Target, N5-carboxyaminoimidazole ribonucleotide mutase (possibly one domain of it): MVSAHRTPDKLFSFAESAEENGYQVIIAGAGGAAHLPGMIAAKTLVPVLGVPVQSAALSGVDSLYSIVQMPRGIPVGTLAIGKAGAANAALLAAQILATHDKELHQRLNDWRKAQTDEVLENPDPRGAA
Starting binder, a 63-residue minibinder: DDEDEEIIKEMKEIAEMLNKLTGEKDPLKILVIFFDEKKGEIFIIIDKKLRLRIINLDDDDDQ

Predicted structure:
């Protein structure tokens, strides 16, 4: 908690200037006592998606609790622990942008279709494909 | 040290997904920032060219 009490000016500068710099979604990850996604969310109206880093000691449960337990009024949209949450944070961020970006919307449709086609075309051979 | 490896692994997962979904034609509109509590006051971002960059929070900075 000590380093969190010394919230760095550089981190706040990133958060406070994110909208001005053209960012429309922030993906914030942290492990342990993971206060930083919430501190970022308090400094900007840009939506924050939180990714709990998977620690060896508690498998990321401490990170998850620190990120998801935000007080009323300062939400962090929290994803699964680890790589699955990281991948889905990227996808969800893109989906948020696609609500007002037709070209990205088409790219997401194409990606989803290609993912479905890949499963249908590779049902076998070496097992889990 | 294991948390550092996991942070990098998770950030690479994000970068790979963003590359597939958005490409490099426009500036990235998604800020990705991970904080490494084991290294004290540093954090790692994915920049607008999808590269991982380490930023020291105590630096005076300029880079």
């Amino acid at each position: 908690m000590v380093s969190a009490h010394r919230t760095p000016d550089k981190l706040f500068s990133f958060a406070e200037s994110a909208e001005e710099n053209g960012y429309q979604v922030i993906i914030a990850g942290a492990g342990g006592a993971a206060h930083l996604p919430g501190m970022i969310a308090a400094k900007t109206l840009v939506p924050v998606l939180g990714v709990p880093v998977q620690s060896a000691a508690l498998s990321g449960v401490d990170s998850l609790y620190s990120i998801v337990q935000m007080p009323r009024g300062i939400p962090v949209g929290t994803l699964a622990i680890g790589k699955a949450g990281a991948a889905n944070a990227a996808l969800l961020a893109a989906q948020i942008l696609a609500t007002h970006d037709k070209e990205l919307h088409q790219r997401l449709n194409d990606w989803r279709k290609a993912q479905t086609d890949e499963v249908l075309e590779n049902p076998d051979p070496r097992g889990a494909a | 040290d294991d948390e550092d490896e996991e942070i990098i692994k998770e950030m690479k997962e994000i970068a790979e997904m963003l590359n597939k979904l958005t490409g490099e034609k426009d500036p990235l509109k998604i800020l990705v920032i991970f904080f490494d509590e084991k290294k004290g006051e540093i954090f790692i971002i994915i920049d607008k060219k999808l590269r991982l960059r380490i930023i020291n929070l105590d630096d005076d900075d300029d880079q």

Which part of the target does the binder meet? The target is an enzyme of purine biosynthesis, and the site combines a strand, Val25 to Ala30, with a helix lined by small and greasy residues: Ala86, Ala87, Ala90, Leu91, Ala94 and Leu97. Trp111 and Arg107 lie at one end, Val51 to Gln54 at another, and Arg6 to Phe14 form a further edge.

How does the starting binder sit there? Its first helix lays Ile14, Met17, Leu18 and Leu21 along the target's alanine-rich helix, while Glu10 reaches the backbone of target Gln54. Its first strand, residues 30 to 35, pairs backbone to backbone with the target strand. Phe34 lies against target Gly29, Val51 and Val53, and Asp58 and Glu41 form salt bridges with target Arg6.

Are these results measured? No: every structure and every outcome here is a computer prediction, and none has been tested in a laboratory.

## Variant 1: M17E, V32L, E37M

What happens when M17E on the helix, V32L on the first strand and E37M in the loop after it are made together? The variant is much less likely to bind, by the model, so the working design remains the starting one. Met17 rests against target Ala90 and Trp111; Glu17 keeps only Ala90. Leu32 still covers target Ile27, as Val32 does, and Met37 settles on target Ala33, which Glu37 only grazes. Elsewhere, Glu10 loses its hydrogen bond to the backbone of Gln54. One likely factor is the negative charge M17E brings to a nonpolar patch, though the mutations are not separated.

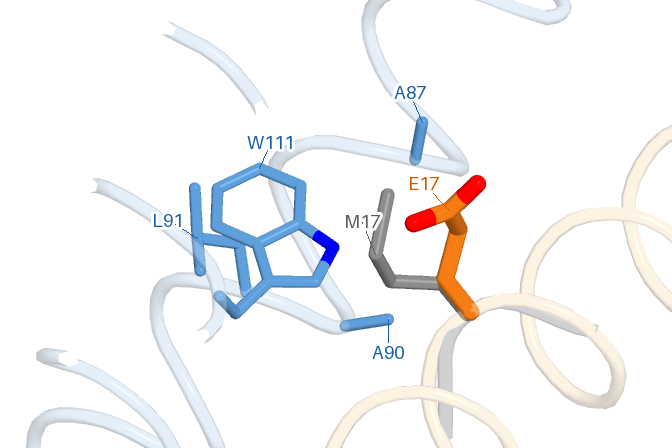
M17E, with the old side chain in gray, the new one in orange and target Ala87, Ala90, Leu91 and Trp111 in blue. Here and below, any dashes link polar atoms that lie close in one sampled model; the text goes by what most predictions agree on, which may be fewer bonds.

## Variant 2: G40N

Does it matter whether position 40, at the start of the binder's second strand, is glycine or asparagine? With G40N, the variant comes out ahead in the prediction, and the mutation is carried forward. Gly40 has no lasting contact with the target, and Asn40 itself only brushes Arg6. The clearer changes are next door: binder Ile42 now rests on target Leu11, and Ile44 on target Phe14. Because glycine is unusually flexible, asparagine may steady this strand, but that is an inference.

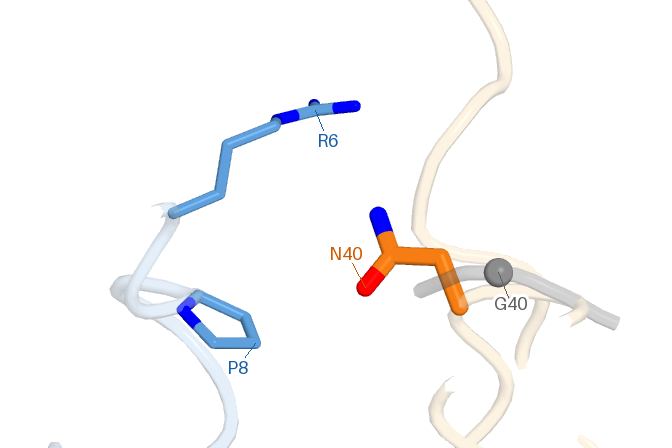
G40N, shown with target Arg6 and Pro8.

## Variant 3: I46N, D58N, D59T

What do I46N, D58N and D59T, all in binder loops, do to the working design? Together they are expected to enhance affinity, and all of them join the working design. The contacts do not explain why. Asp58 gives up its salt bridge with target Arg6, and Asn58 puts nothing lasting in its place. Asn46 merely skims Tyr23, where Ile46 has no steady partner, and position 59 stays clear of the target with either residue. Thr22 also loses a backbone hydrogen bond to Arg107. The gain belongs to the set, not to any one member.

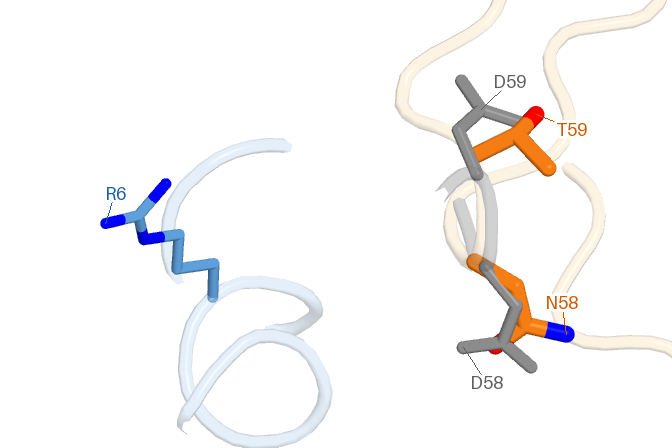
D58N and D59T, shown with target Arg6.

## Variant 4: K20L

Can a greasy side chain replace the lysine at position 20, near the end of the binder's helix? K20L leaves predicted binding about where it was, and it is not adopted. Lys20 has only a loose brush with target Trp111. In the variant, the backbone of Leu20 forms a hydrogen bond to Arg107, yet no predicted gain follows. The position seems to lie at the margin of the interface, where losing a charge costs little.

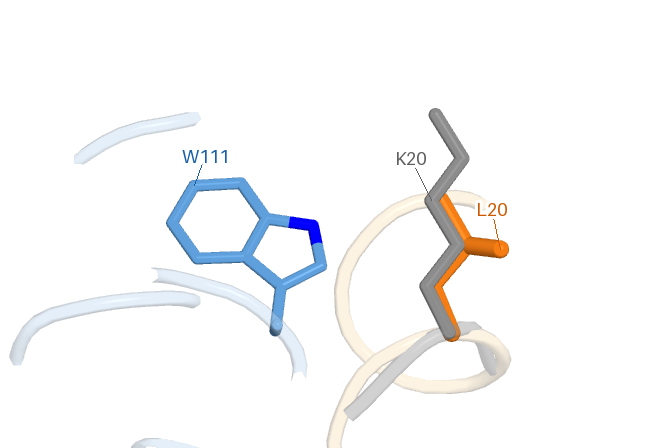
K20L, shown with target Trp111.

## Variant 5: V32P, F34K, L57M

How does the binder respond to V32P and F34K in its first strand, combined with L57M in a loop? It is expected to be a far weaker binder, and the working design stands. In the working design, Val32 covers target Ile27, Phe34 lies against Gly29, Val51 and Val53, and Leu57 touches Thr7 and Lys10. The model finds no reliable placement for the variant, so its new contacts cannot be read. A lysine charge where Phe34 meets nonpolar residues is a plausible contributor, but the blame cannot be divided.

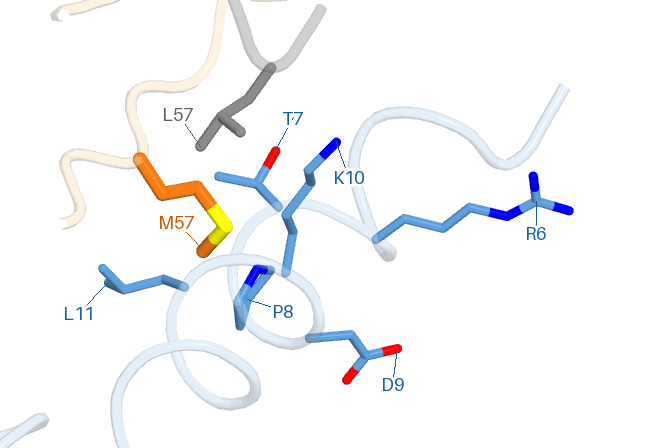
L57M, with the variant laid onto the earlier design's pose, near target Arg6, Thr7, Pro8, Asp9, Lys10 and Leu11.

## Variant 6: E10L, L31M, I42L

What if E10L on the helix is joined by two swaps between greasy residues, L31M and I42L? The model sees no real difference, and none of the mutations is kept. Leu10 loses the side-chain hydrogen bond that Glu10 makes to the backbone of Gln54, but it stays against Val53, Gly82 and Lys83 and adds Ala86. Met31 keeps Tyr23 and its backbone pairing with Val25 and Ile27, while letting go of Ile26. Leu42 holds the same Leu11 and Phe14 as Ile42. Added nonpolar contact at position 10 may offset the lost hydrogen bond.

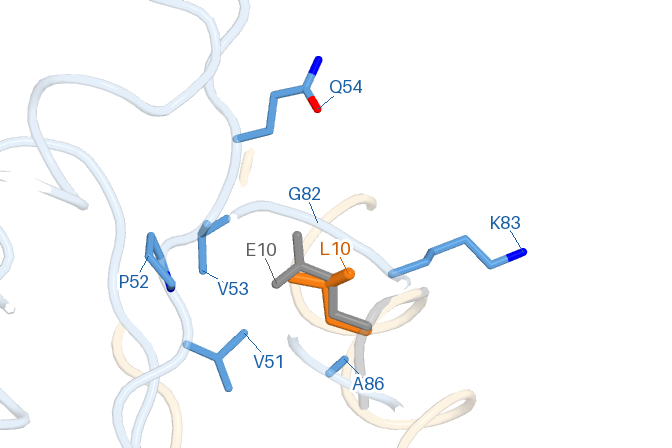
E10L, shown with target Val51, Pro52, Val53, Gln54, Gly82, Lys83 and Ala86.

## Variant 7: D26R, L28G, L31M

Is the stretch leading into the first strand sensitive to D26R and L28G, made here with L31M? Predicted affinity is essentially unchanged, and the working design carries on. Position 26 makes no steady contact before or after. Leu28 only skims target Tyr23, and Gly28 touches Tyr23 and Gly22 just as lightly. Met31 again loses Ile26 but keeps Tyr23 and the backbone pairing. With so little resting on positions 26 and 28, a flat result is unsurprising.

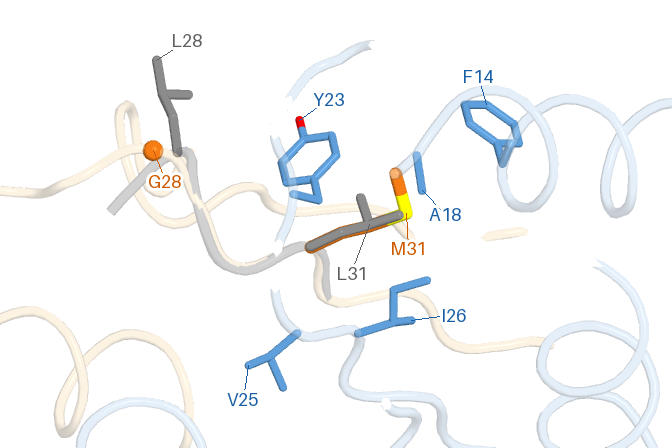
L31M and L28G, shown with target Phe14, Ala18, Tyr23, Val25 and Ile26.

## Variant 8: E6R, E10D, N40D

What follows from reversing a charge with E6R, shortening an acid with E10D and turning an amide into an acid with N40D? The prediction barely moves, so these mutations are left out. Glu6 lies against target Val53 and Gln54; Arg6 of the binder instead bonds through its side chain to the backbone of Gln54 and reaches Ala56. Asp10 trades the bond to Gln54's backbone for one to Lys83's. Asp40 loses the hydrogen bond that Asn40 makes to Thr7 in the working design. New polar contacts may balance the lost ones.

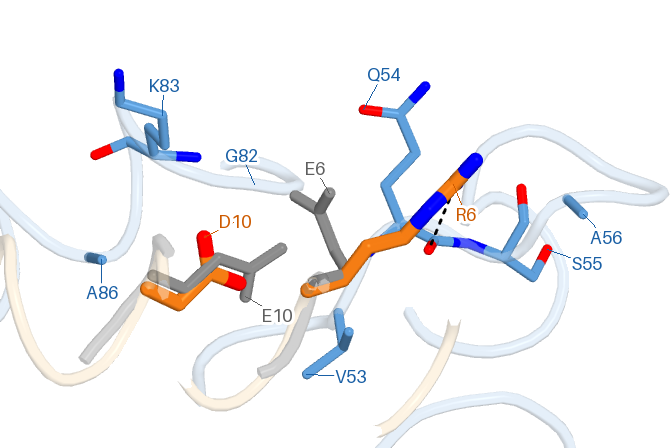
E10D and E6R, shown with target Val53, Gln54, Ser55, Ala56, Gly82, Lys83 and Ala86.

## Variant 9: K20G, T22A, L28N

Do the end of the helix and the loop beyond it need their side chains, judging by K20G, T22A and L28N? The variant is about as likely to bind as before, by the model, and the working design is retained. Gly20 drops the faint touch on Trp111, Ala22 stays as loosely near Arg107 as Thr22, and Asn28 only grazes Gly22 and Tyr23. Small shifts elsewhere go both ways: Met17 gains Leu91, while Leu21 loses Ala94. The exchanged side chains do little at the interface to begin with, which fits the result.

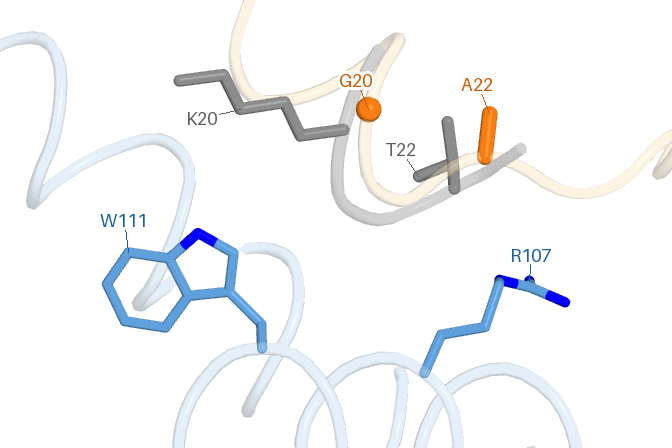
T22A and K20G, shown with target Arg107 and Trp111.

## Variant 10: I14L, M17H, D60L

How do two helix mutations facing the target, I14L and M17H, fare alongside D60L in the last strand? The variant comes out behind in the prediction, and the working design is unchanged. Leu14 keeps Ile14's hold on Ile27 and Ala86 and adds Ala90. His17, by contrast, gives up Met17's contacts with Ala90 and Trp111 and rests on Ala87 instead. Position 60 has no steady contact either way. Histidine is more polar than methionine, which may suit this greasy patch less well, but M17H is not tested alone.

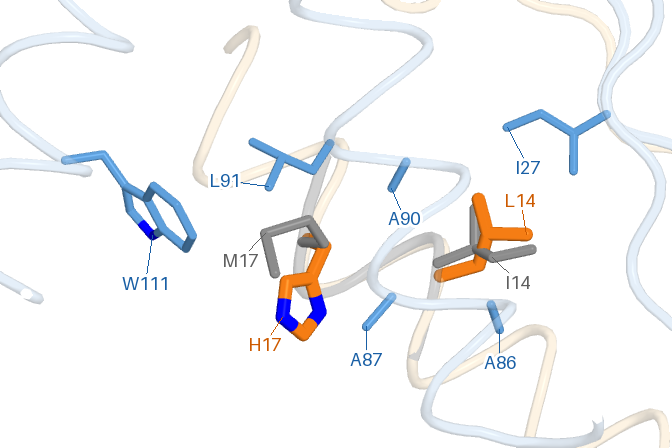
I14L and M17H, shown with target Ile27, Ala86, Ala87, Ala90, Leu91 and Trp111.

## Variant 11: K9R, L21Y, I44V

Can the pocket around position 21 take an aromatic ring, when L21Y is made with K9R and I44V? Predicted strength is much the same, and the mutations are not carried forward. Tyr21 keeps Leu21's contacts with Leu91, Ala94, Leu108 and Trp111, adds Ala90, and bonds to Arg107 through its backbone. Arg9 loses a light touch on Lys83, and Val44 still rests on Phe14. Met17 moves off Trp111 and onto Ala87. The larger ring appears to fit, but any benefit is not visible in the outcome.

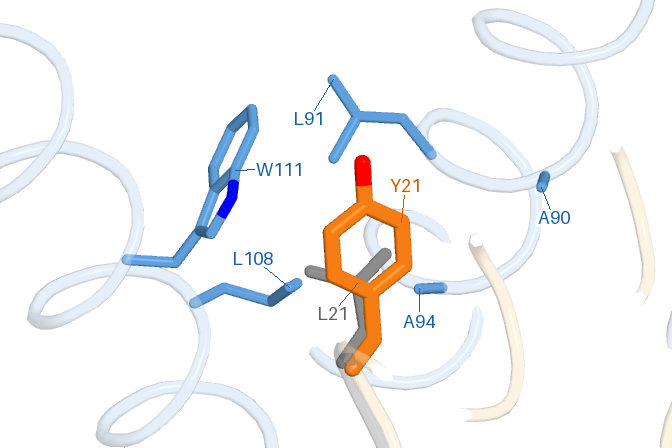
L21Y, shown with target Ala90, Leu91, Ala94, Leu108 and Trp111.

## Variant 12: D26R

What does D26R do by itself, in the loop before the first strand? No meaningful change is predicted, and the working design keeps Asp26. Neither the aspartate nor the arginine makes a steady contact with the target. Even a full reversal of charge seems to matter little this far from a partner.

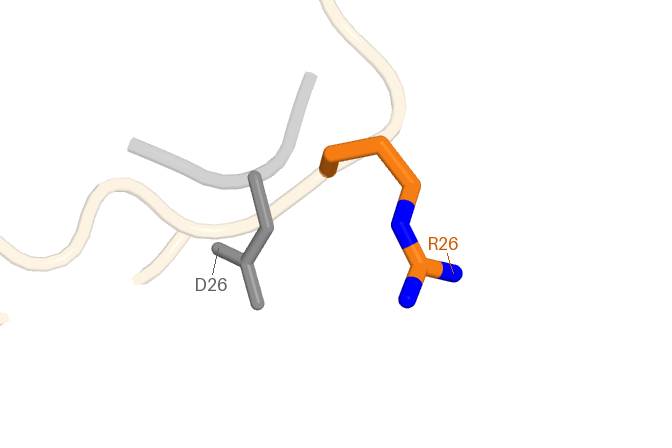
D26R, where no target residue is close enough to be drawn.

## Variant 13: I14W

Is there room for a much larger side chain in the middle of the helix, as I14W requires? The model expects a large loss of affinity, and the working design keeps Ile14. That isoleucine nestles against target Ile27 and Ala86, whereas Trp14 manages only a glancing touch on Ala87. The disturbance spreads: Glu6 loses Val53 and Gln54, and Glu10 loses Val53. Tryptophan is probably too bulky for the space isoleucine fills, and here the mutation stands alone, so the loss is its own.

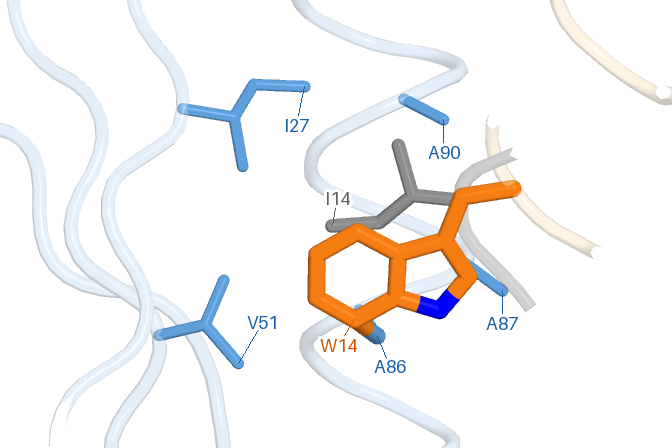
I14W, shown with target Ile27, Val51, Ala86, Ala87 and Ala90.

## Variant 14: I30T, F34T, L57M

Can threonine serve at two places in the first strand, with I30T and F34T made together with L57M? The combination is far less likely to bind, by the model, and is set aside. Ile30 spans Ile27, Ala93 and Leu97; Thr30 holds Ile27 and gains Val25 but loses the other two. Thr34 makes a side-chain hydrogen bond to the backbone of Gly29, yet gives up Val51 and Val53. Met57 keeps Thr7 and loses Lys10. Threonine is smaller and more polar than either residue it replaces, a likely part of the problem.

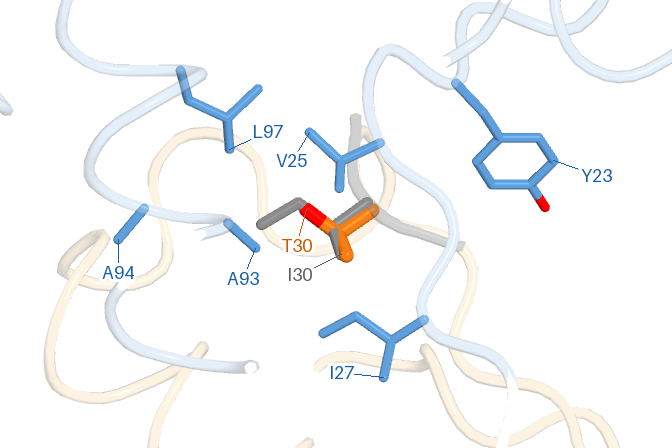
I30T, shown with target Tyr23, Val25, Ile27, Ala93, Ala94 and Leu97.

## Variant 15: I14F

Does position 14 on the helix accept a phenylalanine, with I14F as the only mutation? A large predicted loss follows, and Ile14 stays. The binder's Phe14 still meets Ile27 and finds Ala90, but it loses Ala86. Nearby, Glu6 comes away from Val53 and Gln54, and Glu10 loses its hydrogen bond to Gln54's backbone. The ring is larger than isoleucine's side chain and may push the neighboring part of the helix out of place.

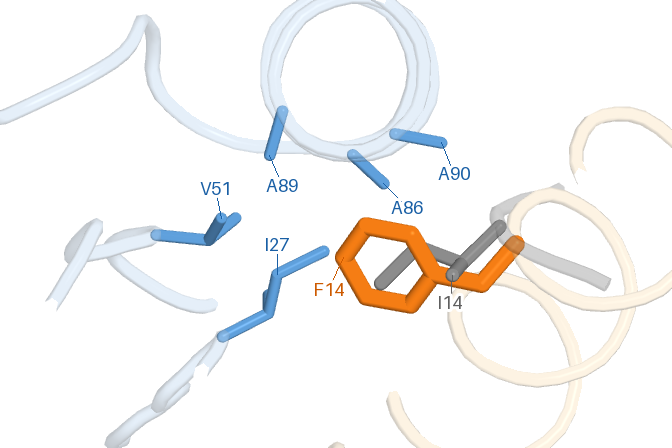
I14F, shown with target Ile27, Val51, Ala86, Ala89 and Ala90.

## Variant 16: F34Y

What does adding a hydroxyl to the ring at position 34 do, through F34Y in the first strand? The prediction shows no appreciable shift, so the working design keeps Phe34. Tyr34 rests on the same Gly29, Val51 and Val53. Since the aromatic ring is preserved, it is reasonable that the contacts are too.

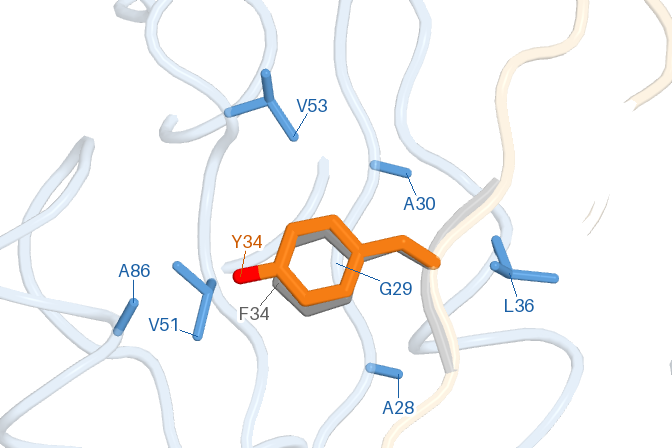
F34Y, shown with target Ala28, Gly29, Ala30, Leu36, Val51, Val53 and Ala86.

## Variant 17: I33H, F34H, I55Y

How do histidines at neighboring strand positions, I33H and F34H, perform with I55Y in the third strand? The variant is expected to be a much weaker binder, and nothing is carried forward. In the working design, Ile33 touches target Phe14 and Ala28 while its backbone pairs with Ile27 and Gly29; Phe34 covers Gly29, Val51 and Val53; Ile55 lies on Phe14. No dependable pose emerges for the variant, so replacement contacts cannot be described. Histidine is more polar than the residues it displaces in this strand, a possible cause, but the test does not isolate it.

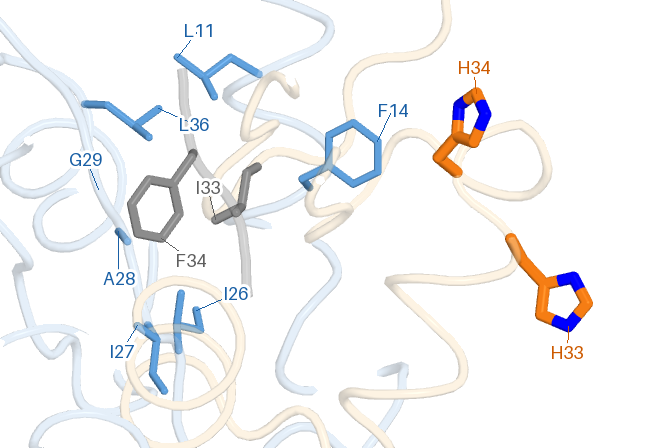
I33H and F34H, with the variant laid onto the earlier design's pose, near target Leu11, Phe14, Ile26, Ile27, Ala28, Gly29 and Leu36.

## Variant 18: E3K, I30V, L31K

What comes of E3K at the start of the helix, combined with I30V and L31K in the first strand? The model calls it a weaker binder, and the working design is not replaced. Lys3 only skims Gly31, where Glu3 has a firmer contact. Val30 gains Val25 and keeps Ile27 and Ala93, but no longer reaches Leu97. Lys31 retains Tyr23, Ile26 and the backbone pairing. Valine's smaller side chain may account for the lost Leu97 contact, though how much each mutation contributes is unknown.

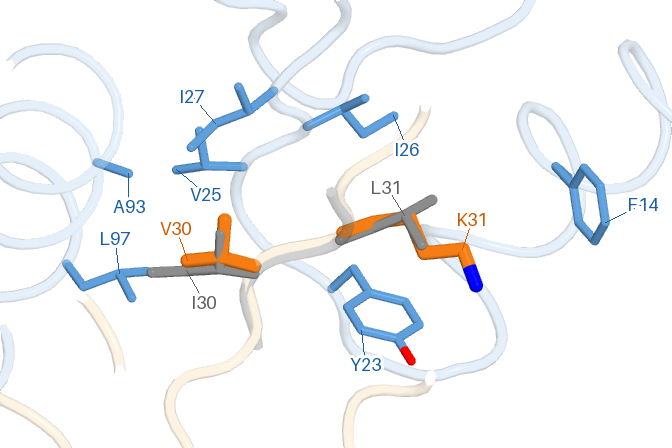
L31K and I30V, shown with target Phe14, Tyr23, Val25, Ile26, Ile27, Ala93 and Leu97.

## The best design and what the site favors

Which design finishes ahead? It is the one carrying G40N, I46N, D58N and D59T, which is predicted to bind better than the starting binder.

Final binder: DDEDEEIIKEMKEIAEMLNKLTGEKDPLKILVIFFDEKKNEIFIINDKKLRLRIINLNTDDDQ

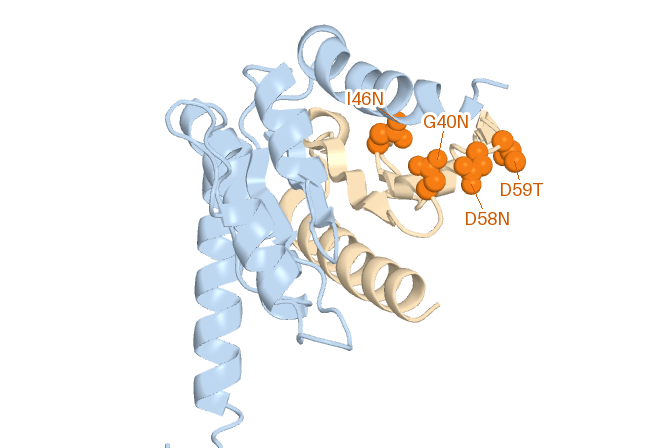
The whole final complex, with the target in pale blue, the binder in pale orange and the side chains that differ from the start as orange spheres.

What does this target want from a binder? The predictions favor a helix with a snug, greasy face and a strand that pairs with target residues 25 to 29. Position 14 gives the clearest lesson: isoleucine suits the space by Ile27 and Ala86, while phenylalanine and tryptophan, each tested alone, bring large predicted losses. Leucine keeps the contacts but appears only in a weaker combination, so it remains unsettled.

What belongs at the other core positions? Position 34 favors an aromatic ring, since tyrosine matches phenylalanine, while lysine, threonine and histidine all occur in sharply weaker combinations. Methionine at 17, isoleucine at 30 and isoleucine at 33 look worth keeping, because their tested replacements appear only in losing sets, though none is isolated. Position 21 takes leucine or, within a neutral set, tyrosine. Position 31 tolerates methionine; lysine there is in doubt.

Where is there freedom? Positions 20 and 26 accept single changes without a predicted cost, and 22 and 28 vary within neutral sets. Positions 6 and 10 tolerate different chemistry in company. Asparagine at 40 is a predicted gain on its own, whereas the benefit of Asn46, Asn58 and Thr59 is known only for the trio.

What should be avoided? The predictions speak most firmly against oversized rings at position 14. They also advise caution, with less certainty, about charged or strongly polar side chains where Met17 and Phe34 meet the target's nonpolar surface.